Scientist: The target is an anaphase-promoting complex subunit 2 C-terminal domain-containing protein from Protostomia, possibly just one domain of it.

Target sequence: MFASQVFWSYILGMLTNLGGLSLDRIHSMLRMFALGGVSEAGECTRQQLRHFLEGKLREGQLICEDDLYKLP

Starting binder: PSKKKKIIKKILKIIRKIFQVLYKLIQELKKEKDNKKAKKIIKILKKIMKPLVKLGRKLVKKVGEDDDLKLFLKFMESVANN

Backbone model:
Amino acid sequence: MFASQVFWSYILGMLTNLGGLSLDRIHSMLRMFALGGVSEAGECTRQQLRHFLEGKLREGQLICEDDLYKLP
Amino acid sequence: PSKKKKIIKKILKIIRKIFQVLYKLIQELKKEKDNKKAKKIIKILKKIMKPLVKLGRKLVKKVGEDDDLKLFLKFMESVANN
Repeated sequence: MFASQVFWSYILGMLTNLGGLSLDRIHSMLRMFALGGVSEAGECTRQQLRHFLEGKLREGQLICEDDLYKLP
Repeated sequence: PSKKKKIIKKILKIIRKIFQVLYKLIQELKKEKDNKKAKKIIKILKKIMKPLVKLGRKLVKKVGEDDDLKLFLKFMESVANN
């Protein structure tokens, strides 16, 4: 499955261009881009997105301040 | 009023699909480092995006403003201008 790399590409672009975004905002934006994803596993629930973002926080590729996800 | 808003919402969906394609093409072309043809194509795609952003903003105002759709258009404008 390469859906996580696709989501990361969109999320990185959003944060680079818009600044910090809440979980719900990122989720809404991903759904607007959704063509059903590259695979059926490409659809992203809010909980799947939360787990993905927590992994990125743990890896140091994101920070979270006041419930906004930002690039370091 | 309701019929006009439905048509405008359908047009906004088409504009979002066009943006999805344009954004994906730009990201794929960015992978080709030091390719002058790819950089020229990216500039053309961004020039196409700019009037679509302007049209999208006008249409959003007519159907009642949606914060997520306004944010989406702001994202596309930033991509087109950067």

The structures and binding outcomes here are all predicted, not measured.

Binder Lys74 rests against target Leu18. Would you expect Lys74 to Glu to help engagement?

Colleague: No, predicted engagement seems unaffected, so the starting binder remains the current lead. Glu still touches Leu18, suggesting that this contact depends on the side chain's carbon stem more than its charge.

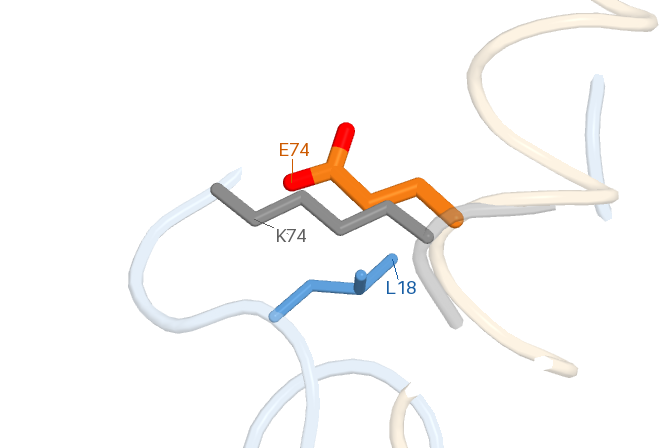
Lys74 to Glu beside target Leu18, with the old side chain gray, the new one orange and target residues blue. Here and below, any dashes link polar atoms that lie close in one sampled model; the description keeps to bonds found in a majority of the models.

Scientist: Binder Asp67 grazes target Arg25, and binder Val79 grazes target Asn17. Would Asp67 to Lys, Lys74 to Val and Val79 to Thr loosen the hold?

Colleague: Yes, the predicted hold loosens. This mutant has no reliable modelled placement, so contacts cannot explain why.

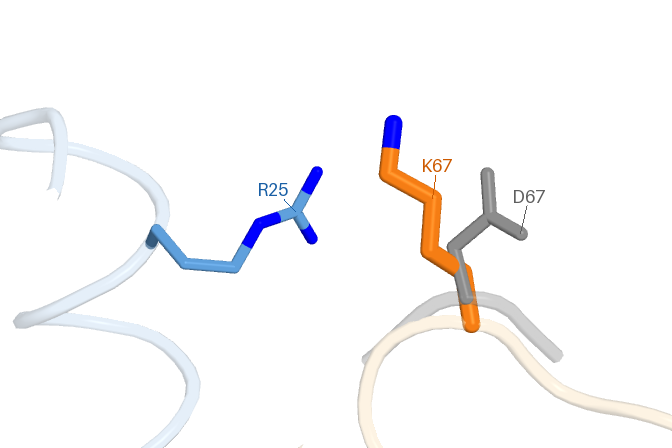
Asp67 to Lys, with target Arg25.

Scientist: Binder Asp68 makes a salt bridge to target Arg25 and a hydrogen bond to Ser28, while binder Phe72 lies against target Met29, Met32 and Phe33. Does Asp68 to Glu with Phe72 to Trp give better predicted affinity?

Colleague: No, poorer predicted affinity. Trp keeps the same partners, while Glu retains the hydrogen bond and reaches Met32 but loses the salt bridge. The larger side chains may fit less well, though neither can be singled out.

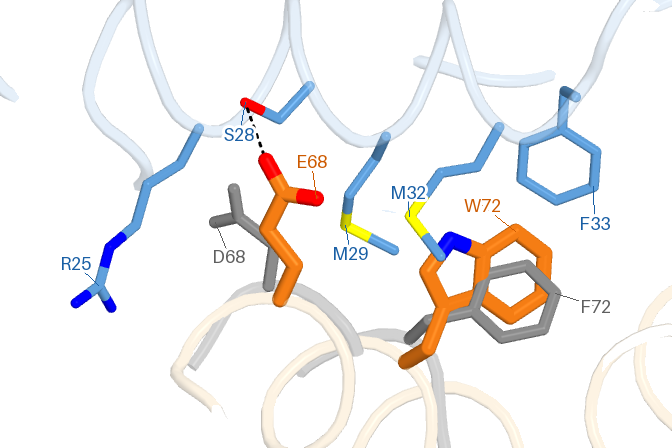
Asp68 to Glu and Phe72 to Trp, with target Arg25, Ser28, Met29, Met32 and Phe33.

Scientist: Arg16, on the binder's first helix, just brushes target Met32. What do you expect from Arg16 to Asp?

Colleague: Binding is expected to be impaired relative to the current lead. A short, acidic side chain may suit this spot poorly, but there is no dependable pose to show how.

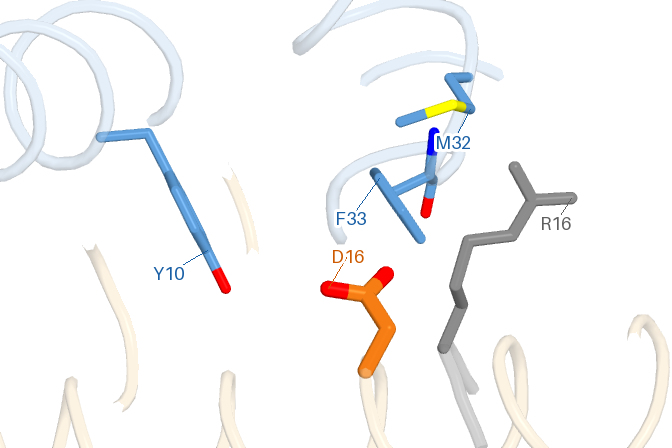
Arg16 to Asp, with target Tyr10, Met32 and Phe33.

Scientist: Binder Lys24 and Leu45, on the first and second helices, have no lasting target contact. Is Lys24 to Gln with Leu45 to Ala expected to improve, impair or maintain binding?

Colleague: It is predicted to improve binding, and both swaps enter the current lead. Gln24 touches and hydrogen-bonds to target Tyr10, and binder Tyr23 gains a hydrogen bond to the backbone of target Ser9. Ala45 makes no steady contact, so Gln is the more plausible contributor, though the pair is not separated.

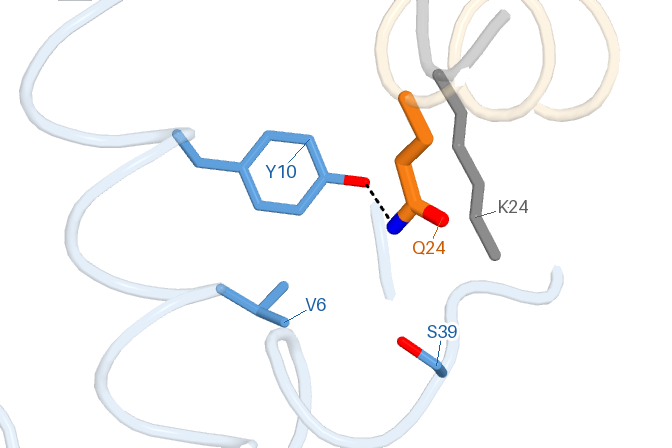
Lys24 to Gln, with target Val6, Tyr10 and Ser39.

Scientist: Binder Gln20 touches target Phe33 and Val38 and hydrogen-bonds to their backbones. Is Gln20 to Val predicted to strengthen or weaken binding?

Colleague: It is predicted to strengthen it, and joins the current lead. Val20 sits against Phe33 without those hydrogen bonds. Binder Tyr23 trades its bond to target Ser9 for contact with Phe33, and binder Arg16 reaches target Leu35, although some packing elsewhere is lost. A compact, nonpolar side chain probably suits this greasy patch better than an amide, which is costly to strip of water.

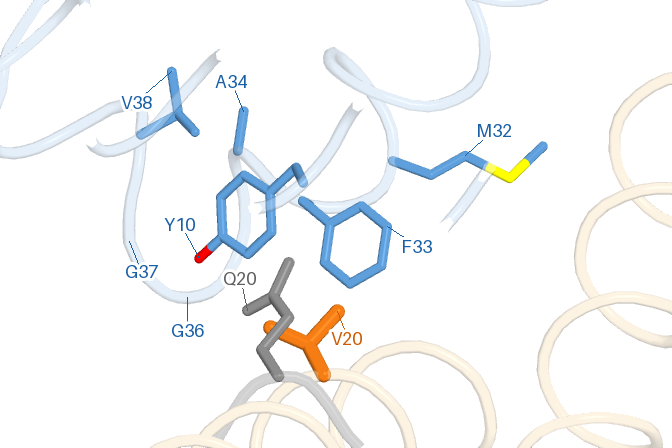
Gln20 to Val, with target residues including Phe33, Gly36 and Val38.

Scientist: Leu71, on the binder's third helix, contacts target Leu18, Arg25 and Met29. Would Leu71 to Val, with its neighbour Phe72 to Leu, help engagement?

Colleague: No, it is expected to hinder engagement. Val71 loses target Leu18 and Leu72 loses target Phe33, so the smaller pair may leave the hydrophobic surface less well covered.

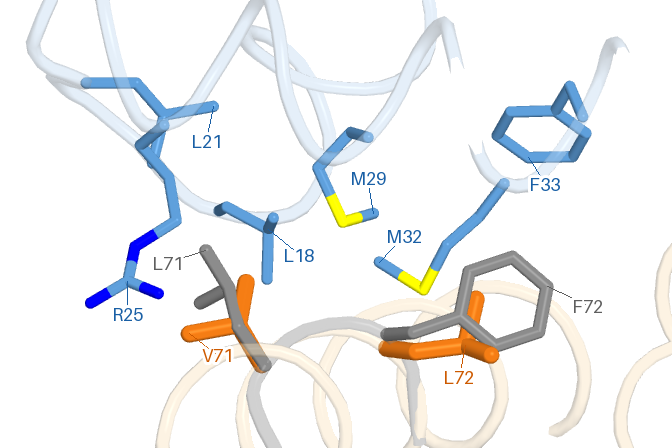
Leu71 to Val and Phe72 to Leu, with target residues including Leu18, Met29 and Phe33.

Scientist: Binder Arg16 now lies along target Met32 and Leu35. Would Arg16 to Tyr, Leu71 to Ile and Phe72 to Leu loosen the hold?

Colleague: Yes, the predicted hold loosens greatly. Tyr16 hydrogen-bonds to the backbone of target Met32 and Phe33, but Ile71 loses target Leu18, and Leu72 keeps only Met32. Binder Tyr23 also leaves Phe33. The new bonds apparently cannot offset the lost packing.

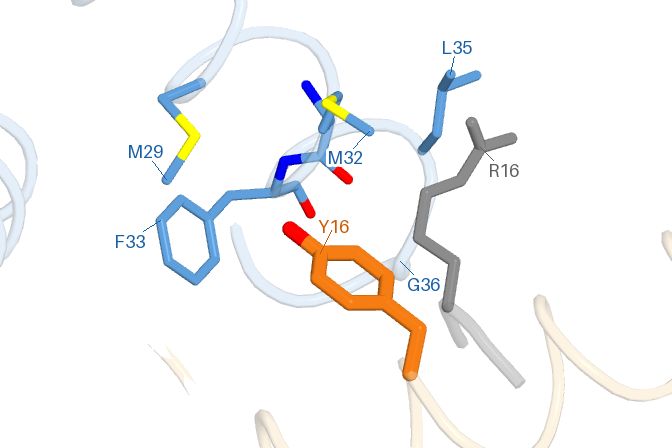
Arg16 to Tyr, with target residues including Met32, Phe33 and Gly36.

Scientist: Binder Gln24 hydrogen-bonds to target Tyr10, while binder Asp67 and Leu71 both lie near target Arg25. Do Gln24 to Met, Asp67 to Pro and Leu71 to Tyr give better modelled affinity than the current lead has?

Colleague: No, far poorer predicted affinity. Met24 touches target Tyr10 and Val38 without the hydrogen bond, Tyr71 keeps only Arg25, and Pro67 merely skims it. Losing leucine's nonpolar contacts may matter, and proline could disturb the helix.

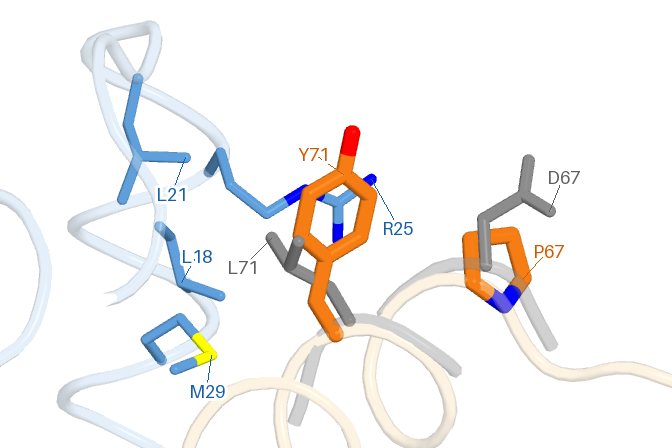
Leu71 to Tyr and Asp67 to Pro, with target Leu18, Leu21, Arg25 and Met29.

Scientist: Binder Phe75 nestles among target Gly13, Met14, Asn17, Leu18, Met29 and Phe33. What is the expected outcome of Phe75 to Glu?

Colleague: Predicted binding is impaired. Glu no longer reaches Gly13 or Phe33, and probably pays for placing a charge in a largely nonpolar pocket.

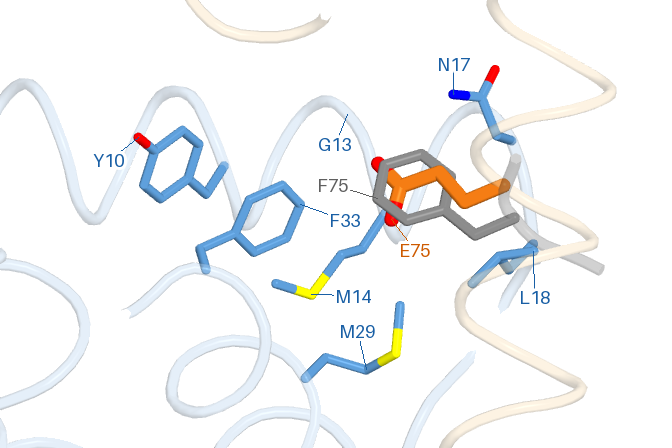
Phe75 to Glu, with target residues including Gly13, Met14, Leu18 and Phe33.

Scientist: Binder Phe72 still covers target Met29, Met32 and Phe33. Is Phe72 to Arg predicted to improve, impair or maintain binding?

Colleague: It is expected to maintain binding, and the current lead keeps Phe. Arg touches only Met32, while binder Leu71 gains target Leu21. Arginine's long stem may substitute adequately with its charge exposed, so a ring seems optional here.

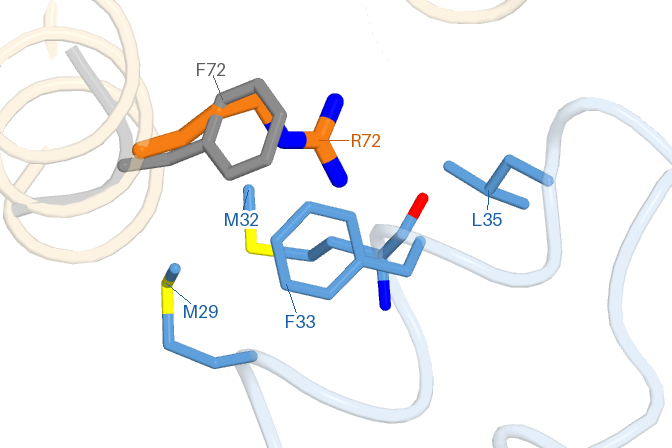
Phe72 to Arg, with target Met29, Met32, Phe33 and Leu35.

Scientist: Binder Arg16 and Phe72 share target Met32. Is Arg16 to Lys with Phe72 to Leu expected to strengthen or weaken binding?

Colleague: The pair is predicted to weaken it. Lys16 has no stable contact, and Leu72 loses target Phe33. Since Arg72 gives up Phe33 at little predicted cost, Lys16 is a reasonable suspect, but an unproven one.

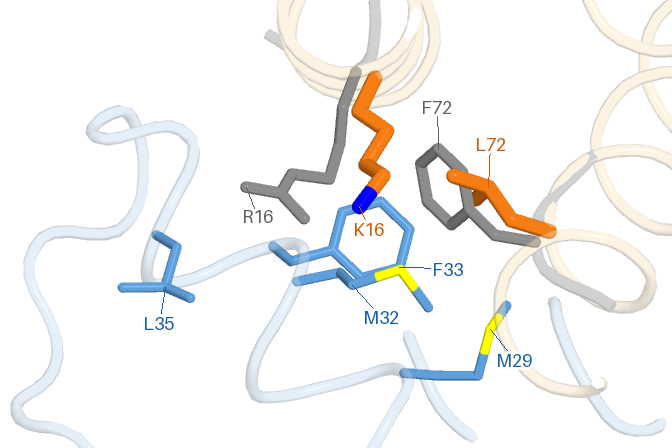
Phe72 to Leu and Arg16 to Lys, with target Met29, Met32, Phe33 and Leu35.

Scientist: Binder Val20 meets target Phe33, and binder Lys74 meets target Leu18. Would Val20 to Leu and Lys74 to Phe, alongside Arg16 to Lys, help engagement?

Colleague: No, they are expected to hinder it severely. Lys16 again disengages, Leu20 touches target Phe33 and Val38, and Phe74 stays on Leu18. Losing arginine's contacts may contribute, but the contacts do not explain so large a drop.

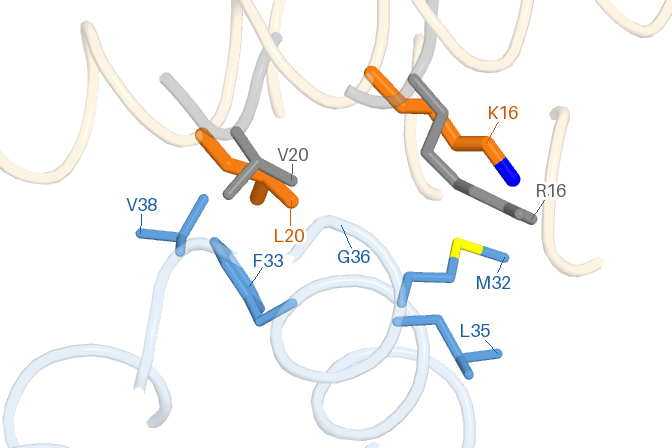
Val20 to Leu and Arg16 to Lys, with target residues including Met32, Phe33 and Val38.

Scientist: Binder Met76 grazes target Phe33, while binder Lys5 and Lys70 have no steady target partners. Would Lys5 to Glu, Lys70 to Ser and Met76 to Phe loosen the hold?

Colleague: No, the predicted hold is about unchanged, and the current lead stands. Phe76 settles against Phe33, and Glu5 and Ser70 remain unengaged. Binder Arg16 loses target Met32 and Leu35, so gain and loss may cancel.

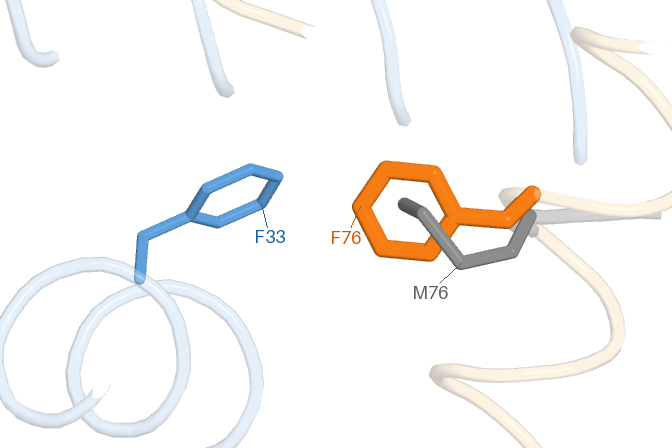
Met76 to Phe, with target Phe33.

Scientist: Binder Lys17 brushes target Leu35, and binder Leu71 spans target Leu18, Arg25 and Met29. Does Lys17 to Glu with Leu71 to Ala give better computed affinity?

Colleague: No, poorer predicted affinity. Glu17 makes no lasting contact and Ala71 retains only Arg25. Alanine is probably too short to cover leucine's nonpolar partners, though the charge reversal could also contribute.

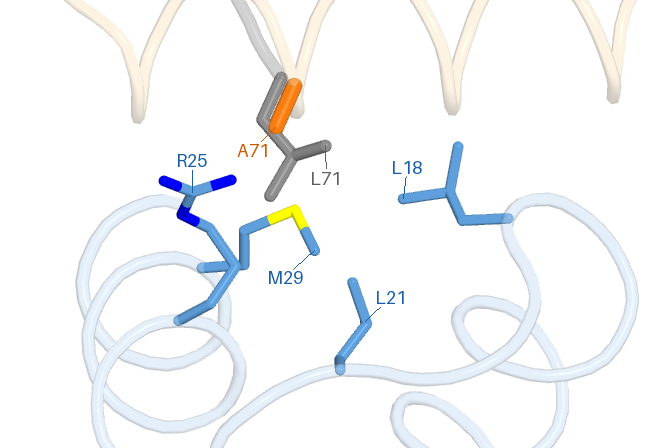
Leu71 to Ala, with target Leu18, Leu21, Arg25 and Met29.

Scientist: Binder Gln27 has no steady target partner, binder Leu69 touches target Met32, and binder Met76 still skims target Phe33. What do you expect from Gln27 to Leu, Leu69 to Ile and Met76 to Phe?

Colleague: Binding is predicted to improve, and this mutant becomes the current lead. Leu27 brushes target Tyr10, Ile69 keeps Met32, and Phe76 rests on Phe33. Binder Arg16 adds target Gly36, while binder Asp68 loses its salt bridge. Broader nonpolar contact may outweigh that loss, but no single swap earns the credit.

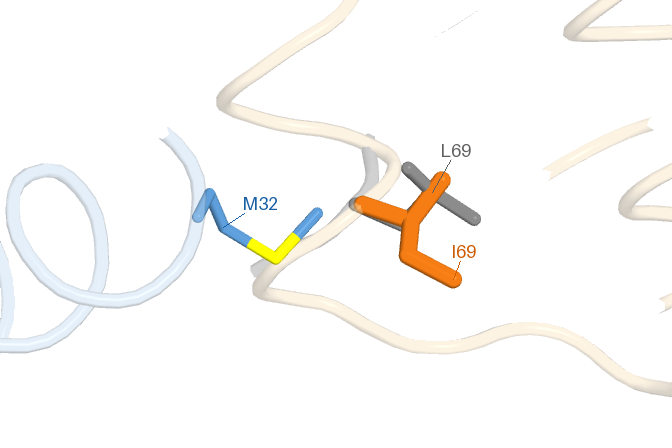
Leu69 to Ile, with target Met32.

Scientist: Which design is best overall?

Colleague: That one, which is predicted to bind far better than the start, with a confidently modelled interface. It carries Gln20 to Val, Lys24 to Gln, Gln27 to Leu, Leu45 to Ala, Leu69 to Ile and Met76 to Phe.

Final binder: PSKKKKIIKKILKIIRKIFVVLYQLILELKKEKDNKKAKKIIKIAKKIMKPLVKLGRKLVKKVGEDDDIKLFLKFFESVANN

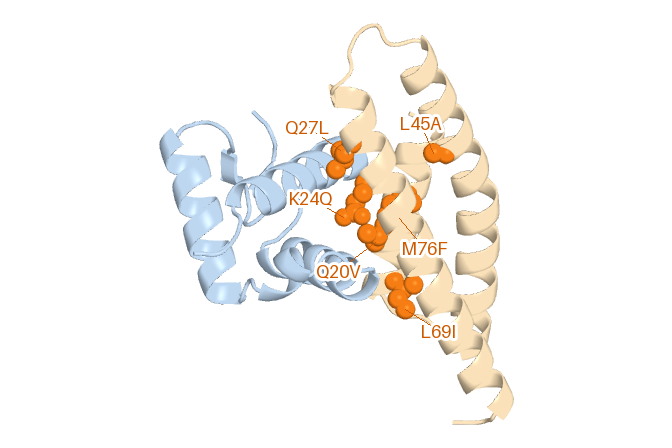
The final complex, with the target pale blue, the binder pale orange and side chains that differ from the start as orange spheres.

Scientist: What does this target want from a binder?

Colleague: The predictions favor nonpolar coverage of target Leu18, Met29, Met32 and Phe33. On the binder's third helix, that means a large hydrophobic residue like Phe75 and probably leucine at 71, whose replacements all fare worse, though always alongside other swaps. Phe76 adds contact in the best combination, while position 72 tolerates Arg and 74 tolerates Glu.

On the first helix, they favor compact Val20 and long Arg16. Around this core, binder Gln24, Asp68 and Ser78 hydrogen-bond to target Tyr10, Ser28 and Asn17, respectively, and the salt bridge appears dispensable. The predictions argue against Asp at binder position 16, Glu at 75, and combinations that replace Arg16 or Leu71 or put Leu at 72.